# Substitutions in a helical minibinder against a cupin domain-containing protein

The target was a cupin domain-containing protein from Bacillota, and the sequence used may represent one domain of it. The binding site spanned several β-strands and neighbouring glycine-rich loops.

Target sequence: MTTERVEHMAGGQGHALVKRLLDEKQLNGKCKLYAQVTLEPGCSLGYHEHHNESETYYILSGKGIYSDNGTLRMVQAGDVTFTPDGKGHGLTNSGDEDLVFMALIILD

Starting minibinder, 86 residues: SRRLKKVIKKLKKLAKKIKKAAAEAKEAGDKEKEQTIERLMMMFANMLKMAIKTAKEEGFTPEEFAEDLQNVLRQIQDAFKFIMSQ

The two are predicted to dock like this:
Amino acid sequence: MTTERVEHMAGGQGHALVKRLLDEKQLNGKCKLYAQVTLEPGCSLGYHEHHNESETYYILSGKGIYSDNGTLRMVQAGDVTFTPDGKGHGLTNSGDEDLVFMALIILD
Amino acid sequence: SRRLKKVIKKLKKLAKKIKKAAAEAKEAGDKEKEQTIERLMMMFANMLKMAIKTAKEEGFTPEEFAEDLQNVLRQIQDAFKFIMSQ
């Protein structure tokens, strides 16, 4: 498994480091993504909408400001977010440490 | 470029506004709000440092750099509004 550097992920600031944990065969057409994502200080995952899918973040470490369909809130280790079909979200590292989280996209 | 100069001016204006809000929270004795605003200032600095680093590493044109800085401006403005509404 390799870590991919994605510049301006979803129109965000800086880059995201994406470690895909399952390949397409293992995802079996049920999920689009299961990955560990790292946002370094000053990086963000841009606000984006999901269509015919949902996305969950599970925060492993660090602190962030999360946009939940346009409503901001703080997130930290242990927190879970869920973006259903037709809604959007974004995440910005708000600290001086890496923001590390799991990302799961379930297909409809 | 003119676009780059405009966004830098807006970033400087926002920084002054946030510093003023921190000073007002301190004067009011609201330590929690002061600390939250100071964390926002750190986030702002880190996002600017990253934008500058990215522009250098990727060889951004002035217009590309201006667009990146506009994204920083928007994100910090949104975070500031959130913090001040608490």

All structures and binding effects described here were predicted by a model, and experiments might show otherwise.

The starting binder met the target with its second and third helices. Binder Met43 lay against target Ile65, Thr92 and Ser94, and binder Met47 against target Gln13, Gly42 and Thr92. Each mutant was made from and compared with the current lead, meaning the best design up to that point.

## 1. Asparagine in place of Glu58

Binder Glu58, on helix 2, sat close to the like charge of target Glu7. Owing to the asparagine substitution, the complex was predicted to weaken, and the starting design remained the current lead. The mutant could not be placed reliably on the target. Removing a repulsion would ordinarily help, so the starting contacts did not explain the loss.

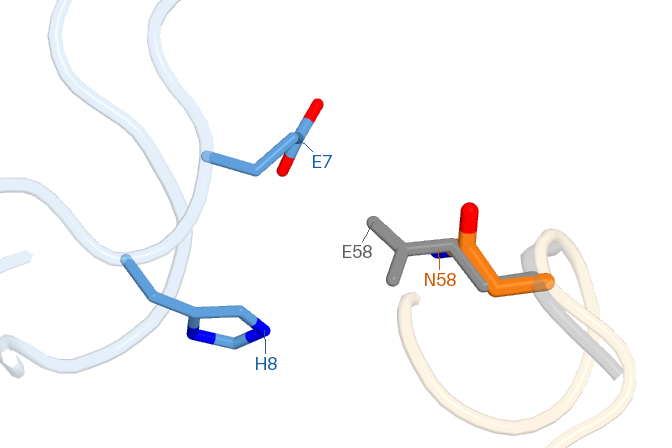
Asparagine (orange) in place of binder Glu58 (gray), overlaid on the earlier pose, with target Glu7 and His8 in blue. These views use one predicted model apiece and draw its polar contacts as dashes; the description keeps to bonds found in a majority of the models.

## 2. Tyrosine in place of Asn46

Binder Asn46, on helix 2, rested against target Pro41 and hydrogen-bonded to target Asp96. Tyrosine here was likely a large setback for predicted binding and was not kept. No dependable binding geometry emerged. The aromatic ring may have been too bulky for a position so close to the target's loops.

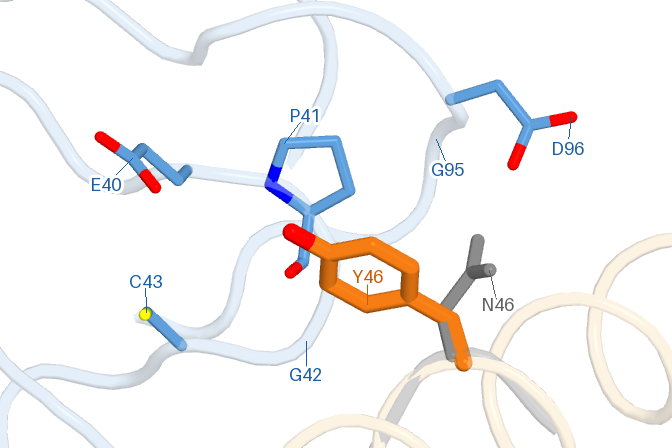
Tyrosine in place of binder Asn46, overlaid on the earlier pose near target Pro41, Gly42, Gly95 and Asp96.

## 3. Tyrosine in place of Phe60

Binder Phe60, in the loop between helices 2 and 3, only grazed target His8. Predicted affinity for the tyrosine mutant went down sharply, and the current lead stood. The mutant's position on the target was uncertain. So marginal a contact could not account for the loss, although the added hydroxyl may have disturbed the binder's own packing.

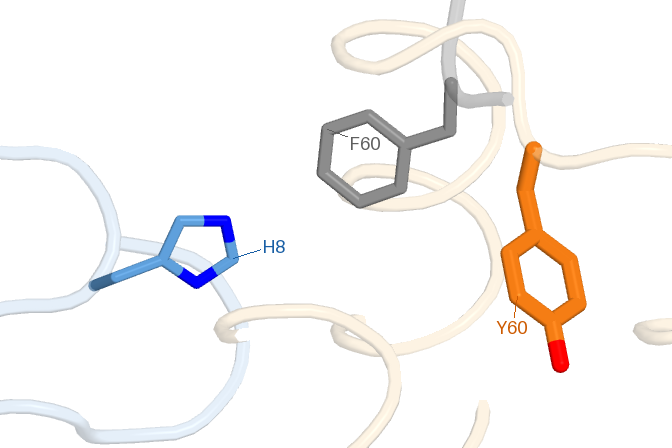
Tyrosine in place of binder Phe60, overlaid on the earlier pose beside target His8.

## 4. Histidine in place of Glu58, tyrosine in place of Phe60 and isoleucine in place of Phe82

Binder Glu58 and Phe60 lay near target Glu7 and His8, respectively, while binder Phe82, on helix 3, leaned on target Leu72. Owing to these substitutions, the modelled complex weakened greatly, and none was retained. It had no well-defined arrangement. Tyr60 had been very damaging alone and may have sufficed here, leaving the effects of His58 and Ile82 unresolved.

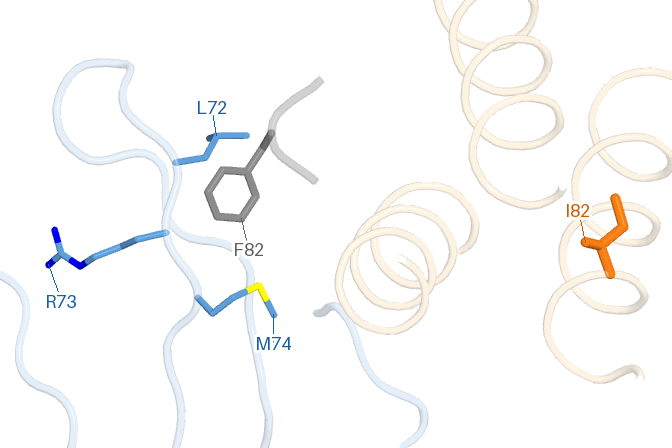
Isoleucine in place of binder Phe82, overlaid on the earlier pose near target Leu72, Arg73 and Met74.

## 5. Valine in place of Ile76

Binder Ile76, on helix 3, made no consistent contact with the target. Valine was likely a setback for computed binding and was discarded. The mutant's contacts could not be assigned with confidence. Valine is smaller and less favourable in helices than isoleucine, so an indirect effect on the binder's fold was plausible.

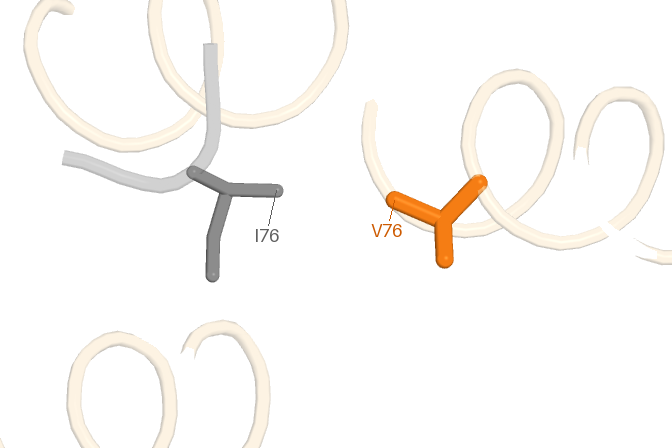
Valine in place of binder Ile76, overlaid on the earlier pose, with no target residue near enough to draw.

## 6. Tyrosine in place of Thr54, glutamine in place of Asp68 and tryptophan in place of Asp78

Binder Thr54, on helix 2, brushed target His8 and Gly14. On helix 3, binder Asp68 hydrogen-bonded to target Gln13, and binder Asp78 just reached target Leu72. Predicted affinity for the triple mutant fell steeply, leaving the current lead unchanged. No trustworthy placement was obtained. The added aromatic bulk or the lost negative charges could have been responsible, but their effects were not separable.

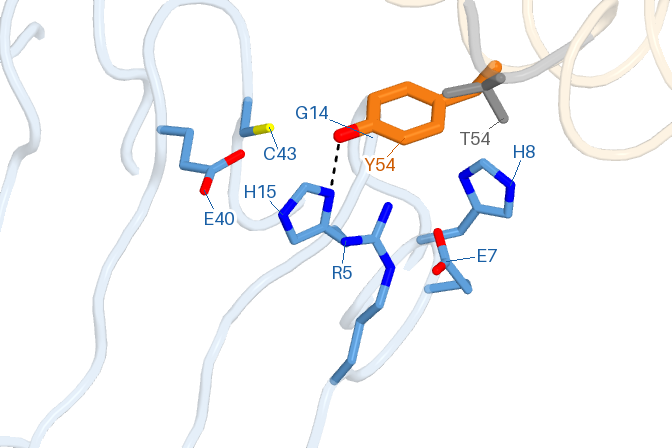
Tyrosine in place of binder Thr54, with target residues including Arg5, His8, Gly14 and His15.

## 7. Tyrosine in place of Asn71

Binder Asn71, on helix 3, made glancing contact with target Gly11 and Gln13. Owing to the tyrosine, the complex was predicted to weaken severely, and the mutant was dropped. Its binding mode was unresolved. A large ring may have been hard to accommodate against this glycine-rich target loop.

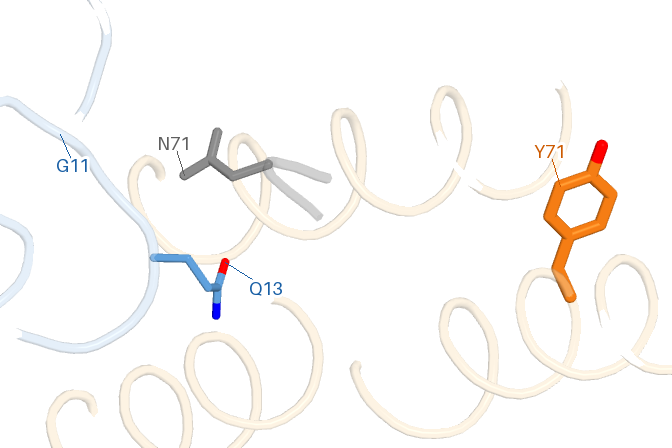
Tyrosine in place of binder Asn71, overlaid on the earlier pose near target Gly11 and Gln13.

## 8. Histidine in place of Gln75

Binder Gln75, on helix 3, hydrogen-bonded to Ser44 and Thr92 in the target's strands. Histidine was likely a major setback for predicted binding and was not adopted. The mutant found no convincing position on the target. Histidine can also form hydrogen bonds, but its shorter, more rigid side chain probably could not reproduce the reach of glutamine toward these hydroxyl-bearing residues.

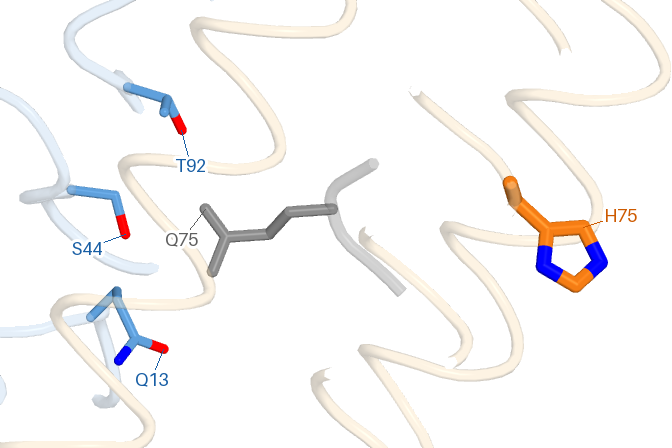
Histidine in place of binder Gln75, overlaid on the earlier pose near target Gln13, Ser44 and Thr92.

## 9. Histidine in place of Met50

Binder Met50, on helix 2, lay against target His15, Gly42 and Cys43. Predicted affinity for the histidine mutant dropped markedly, so the starting design was still the current lead. No reliable new contacts could be described. The rigid imidazole ring may have fitted poorly on a surface to which flexible methionine could adapt.

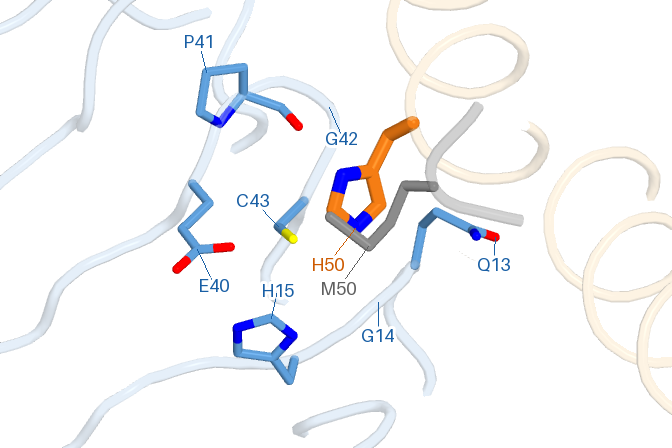
Histidine in place of binder Met50, with target residues including Gln13, His15, Gly42 and Cys43.

## 10. Phenylalanine in place of Ala79

Binder Ala79, on helix 3, made only slight contact with target Leu72. Owing to the phenylalanine, the modelled complex strengthened greatly, and this mutant became the current lead. The new ring packed against target Ile65. It probably covered a hydrophobic part of the strand surface that the methyl group of alanine had been too short to reach.

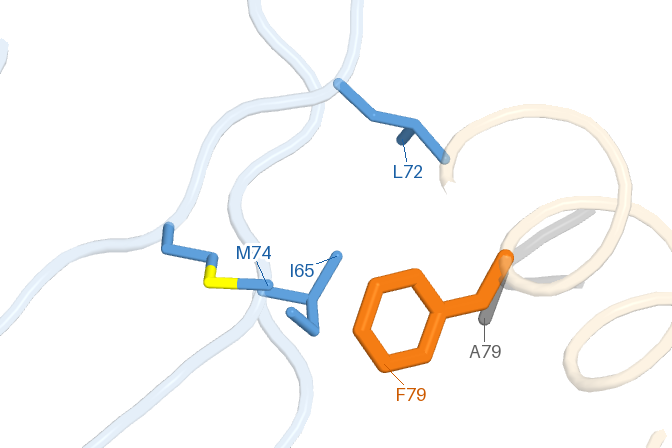
Phenylalanine in place of binder Ala79, with target Ile65, Leu72 and Met74.

## 11. Asparagine in place of Asp68

In the current lead, binder Asp68 still hydrogen-bonded to target Gln13. Asparagine was likely a large setback for computed affinity, and aspartate was retained. Asn68 also hydrogen-bonded to Gln13, so the contacts alone did not explain the difference. The negative charge may have mattered, perhaps by making a stronger hydrogen-bond acceptor. This was consistent with mutant 6, which included neutral glutamine here.

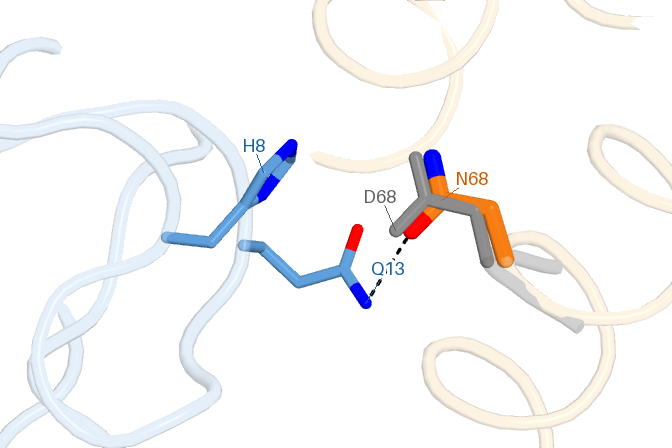
Asparagine in place of binder Asp68, with target His8 and Gln13.

## 12. Glutamate in place of Phe79

Binder Phe79 rested on target Ile65. Predicted affinity for the glutamate mutant went far down, and the current lead kept its phenylalanine. The mutant could not be positioned with any certainty. The substitution presumably both removed hydrophobic packing and brought a charge, costly to strip of water, up to a nonpolar patch.

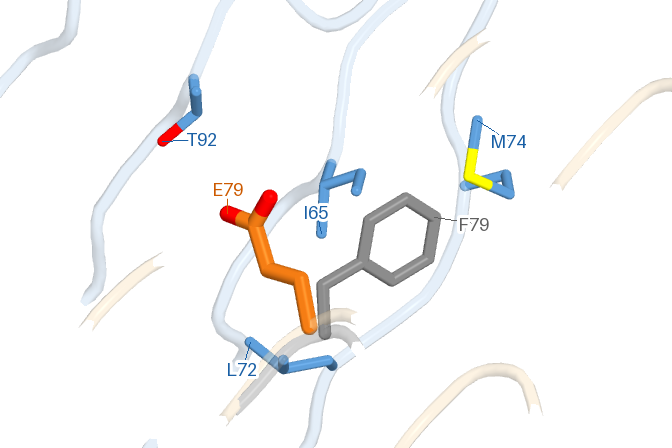
Glutamate in place of binder Phe79, with target Ile65, Leu72, Met74 and Thr92.

## 13. Leucine in place of Arg39, asparagine in place of Met50 and alanine in place of Phe79

Binder Arg39, on helix 2, lay against the like-charged target Lys63 and hydrogen-bonded to target Ser94. In the current lead, binder Met50 contacted target Gly14, Gly42 and Cys43, and binder Phe79 contacted target Ile65. Owing to the combined substitutions, the complex was predicted to strengthen, and all three were carried forward.

The binder shifted on the target. Its Leu39 packed against target Ile65, Leu72, Arg73 and Met74, whereas its Ala79 made no lasting contact. Binder Asn50 lay against target Gln13 and Gly42 and hydrogen-bonded to Gln13 and the backbone of target Pro41. Elsewhere, binder Leu40 and Met43 gained contact with target Leu72, and binder Asn46 with target Ser94. Binder Met42 left target Gly95 and Asp96, and binder Met43 left target Ser94.

Leu39 may have relieved a repulsion while taking over the hydrophobic role of Phe79, and the compact amide of Asn50 may have suited polar groups that histidine had not. No single substitution could be credited, however.

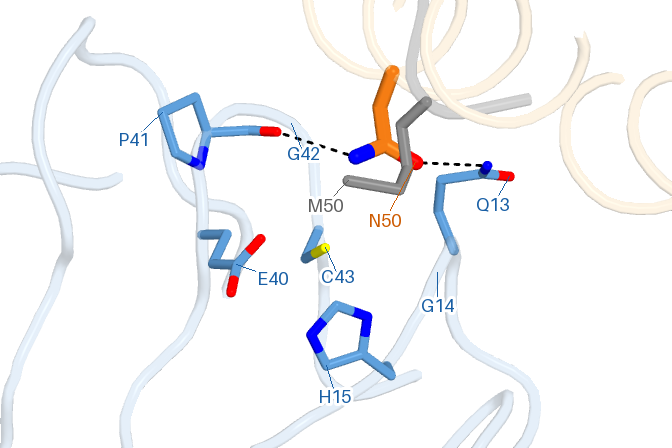
Asparagine in place of binder Met50, with target residues including Gln13, Pro41, Gly42 and Cys43.

## 14. Alanine in place of Asn46

After the shift, binder Asn46 sat against target Ser94. Alanine was likely an improvement in predicted binding, and the mutant became the current lead. Ala46 only skimmed target Gly42, Asn93 and Ser94, so added packing was an unlikely cause. Together with the tyrosine result in the earlier pose, this suggested a tight space favouring a small residue. Alanine's preference for helices may also have contributed.

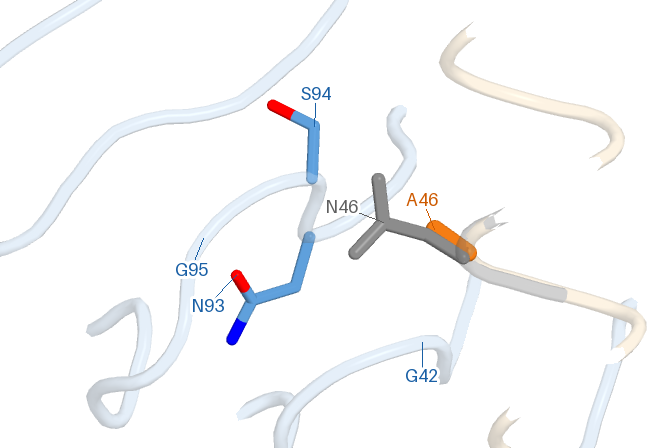
Alanine in place of binder Asn46, with target Gly42, Asn93, Ser94 and Gly95.

## 15. Glutamine in place of Thr36

Binder Thr36, on helix 2, packed against target Leu72. Predicted affinity for the glutamine mutant went up, and the substitution joined the current lead. Gln36 preserved that packing and added a hydrogen bond to the backbone of Leu72. The longer side chain probably let its amide reach a strand backbone group that threonine could not.

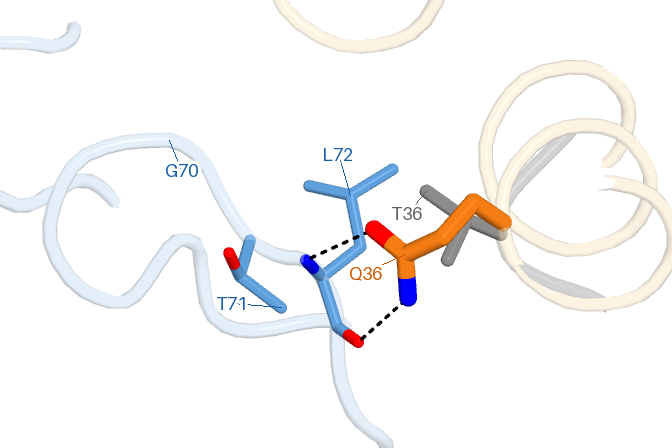
Glutamine in place of binder Thr36, with target Gly70, Thr71 and Leu72.

## 16. Arginine in place of Phe82

Binder Phe82 now lay against target Gly70. With arginine in its place, the modelled complex stayed about as strong as before, and the current lead was unchanged. Arg82 contacted target Tyr47 as well as Gly70. Binder Gln36 gained packing against target Thr71, binder Gln86 hydrogen-bonded to that residue, and binder Ile83 reached target Leu72. Binder Asn71, however, lost a hydrogen bond to the backbone of target Gly11. These changes may have roughly cancelled.

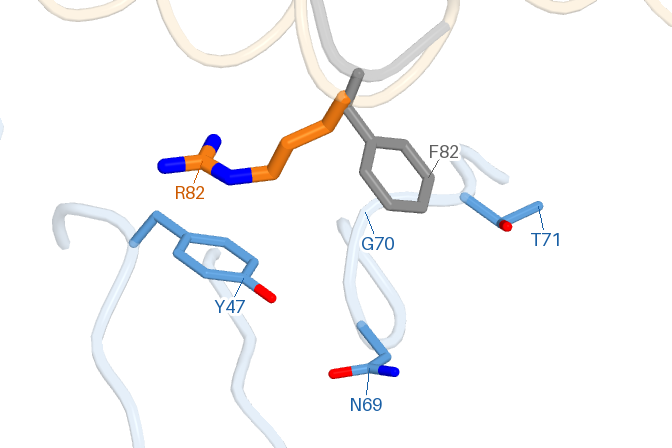
Arginine in place of binder Phe82, with target Tyr47, Asn69, Gly70 and Thr71.

## Final design and preferences of the target

Mutant 15 was the best design overall, with a confidently modelled interface and far better predicted binding than the start. It carried glutamine in place of Thr36, leucine in place of Arg39, alanine in place of Asn46 and asparagine in place of Met50. Position 79 had returned to alanine.

Final sequence: SRRLKKVIKKLKKLAKKIKKAAAEAKEAGDKEKEQQIELLMMMFAAMLKNAIKTAKEEGFTPEEFAEDLQNVLRQIQDAFKFIMSQ

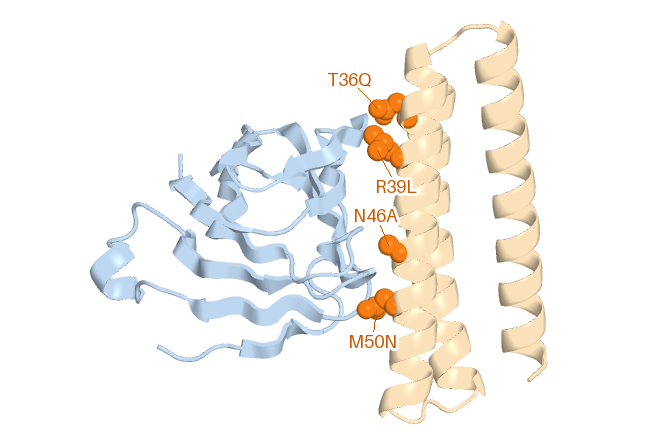
The whole final complex, with the target in pale blue, the binder in pale orange and side chains that differ from the start as orange spheres.

The predictions favoured hydrophobic cover over target Ile65 and its neighbours Leu72 and Met74. Binder Phe79 reached Ile65 in the earlier pose, while Leu39, Met42 and Met43 covered the patch in the final one. At its edge, binder Gln36 supplied a long polar side chain to bond with the target backbone. Binder Met47 spanned target Gln13 and Thr92, and a small residue was preferred at binder position 46.

Around target Gln13 and the glycine-rich loop, the predictions favoured closely fitted polar groups. Binder Asn50 and negatively charged Asp68 hydrogen-bonded to Gln13, binder Asn71 and Arg74 to the loop backbone, and binder Gln75 to target Ser44. Binder Glu58 formed a salt bridge with target Arg5 in the final complex, a possible reason to keep it acidic. Binder position 82 accepted either phenylalanine or arginine.

In the backgrounds tested, the predictions disfavoured tyrosine at binder positions 46, 60 and 71, histidine at 50 and 75, and valine at 76. They also argued against neutralising binder Glu58 or Asp68, and against placing glutamate at position 79, opposite the target's hydrophobic patch.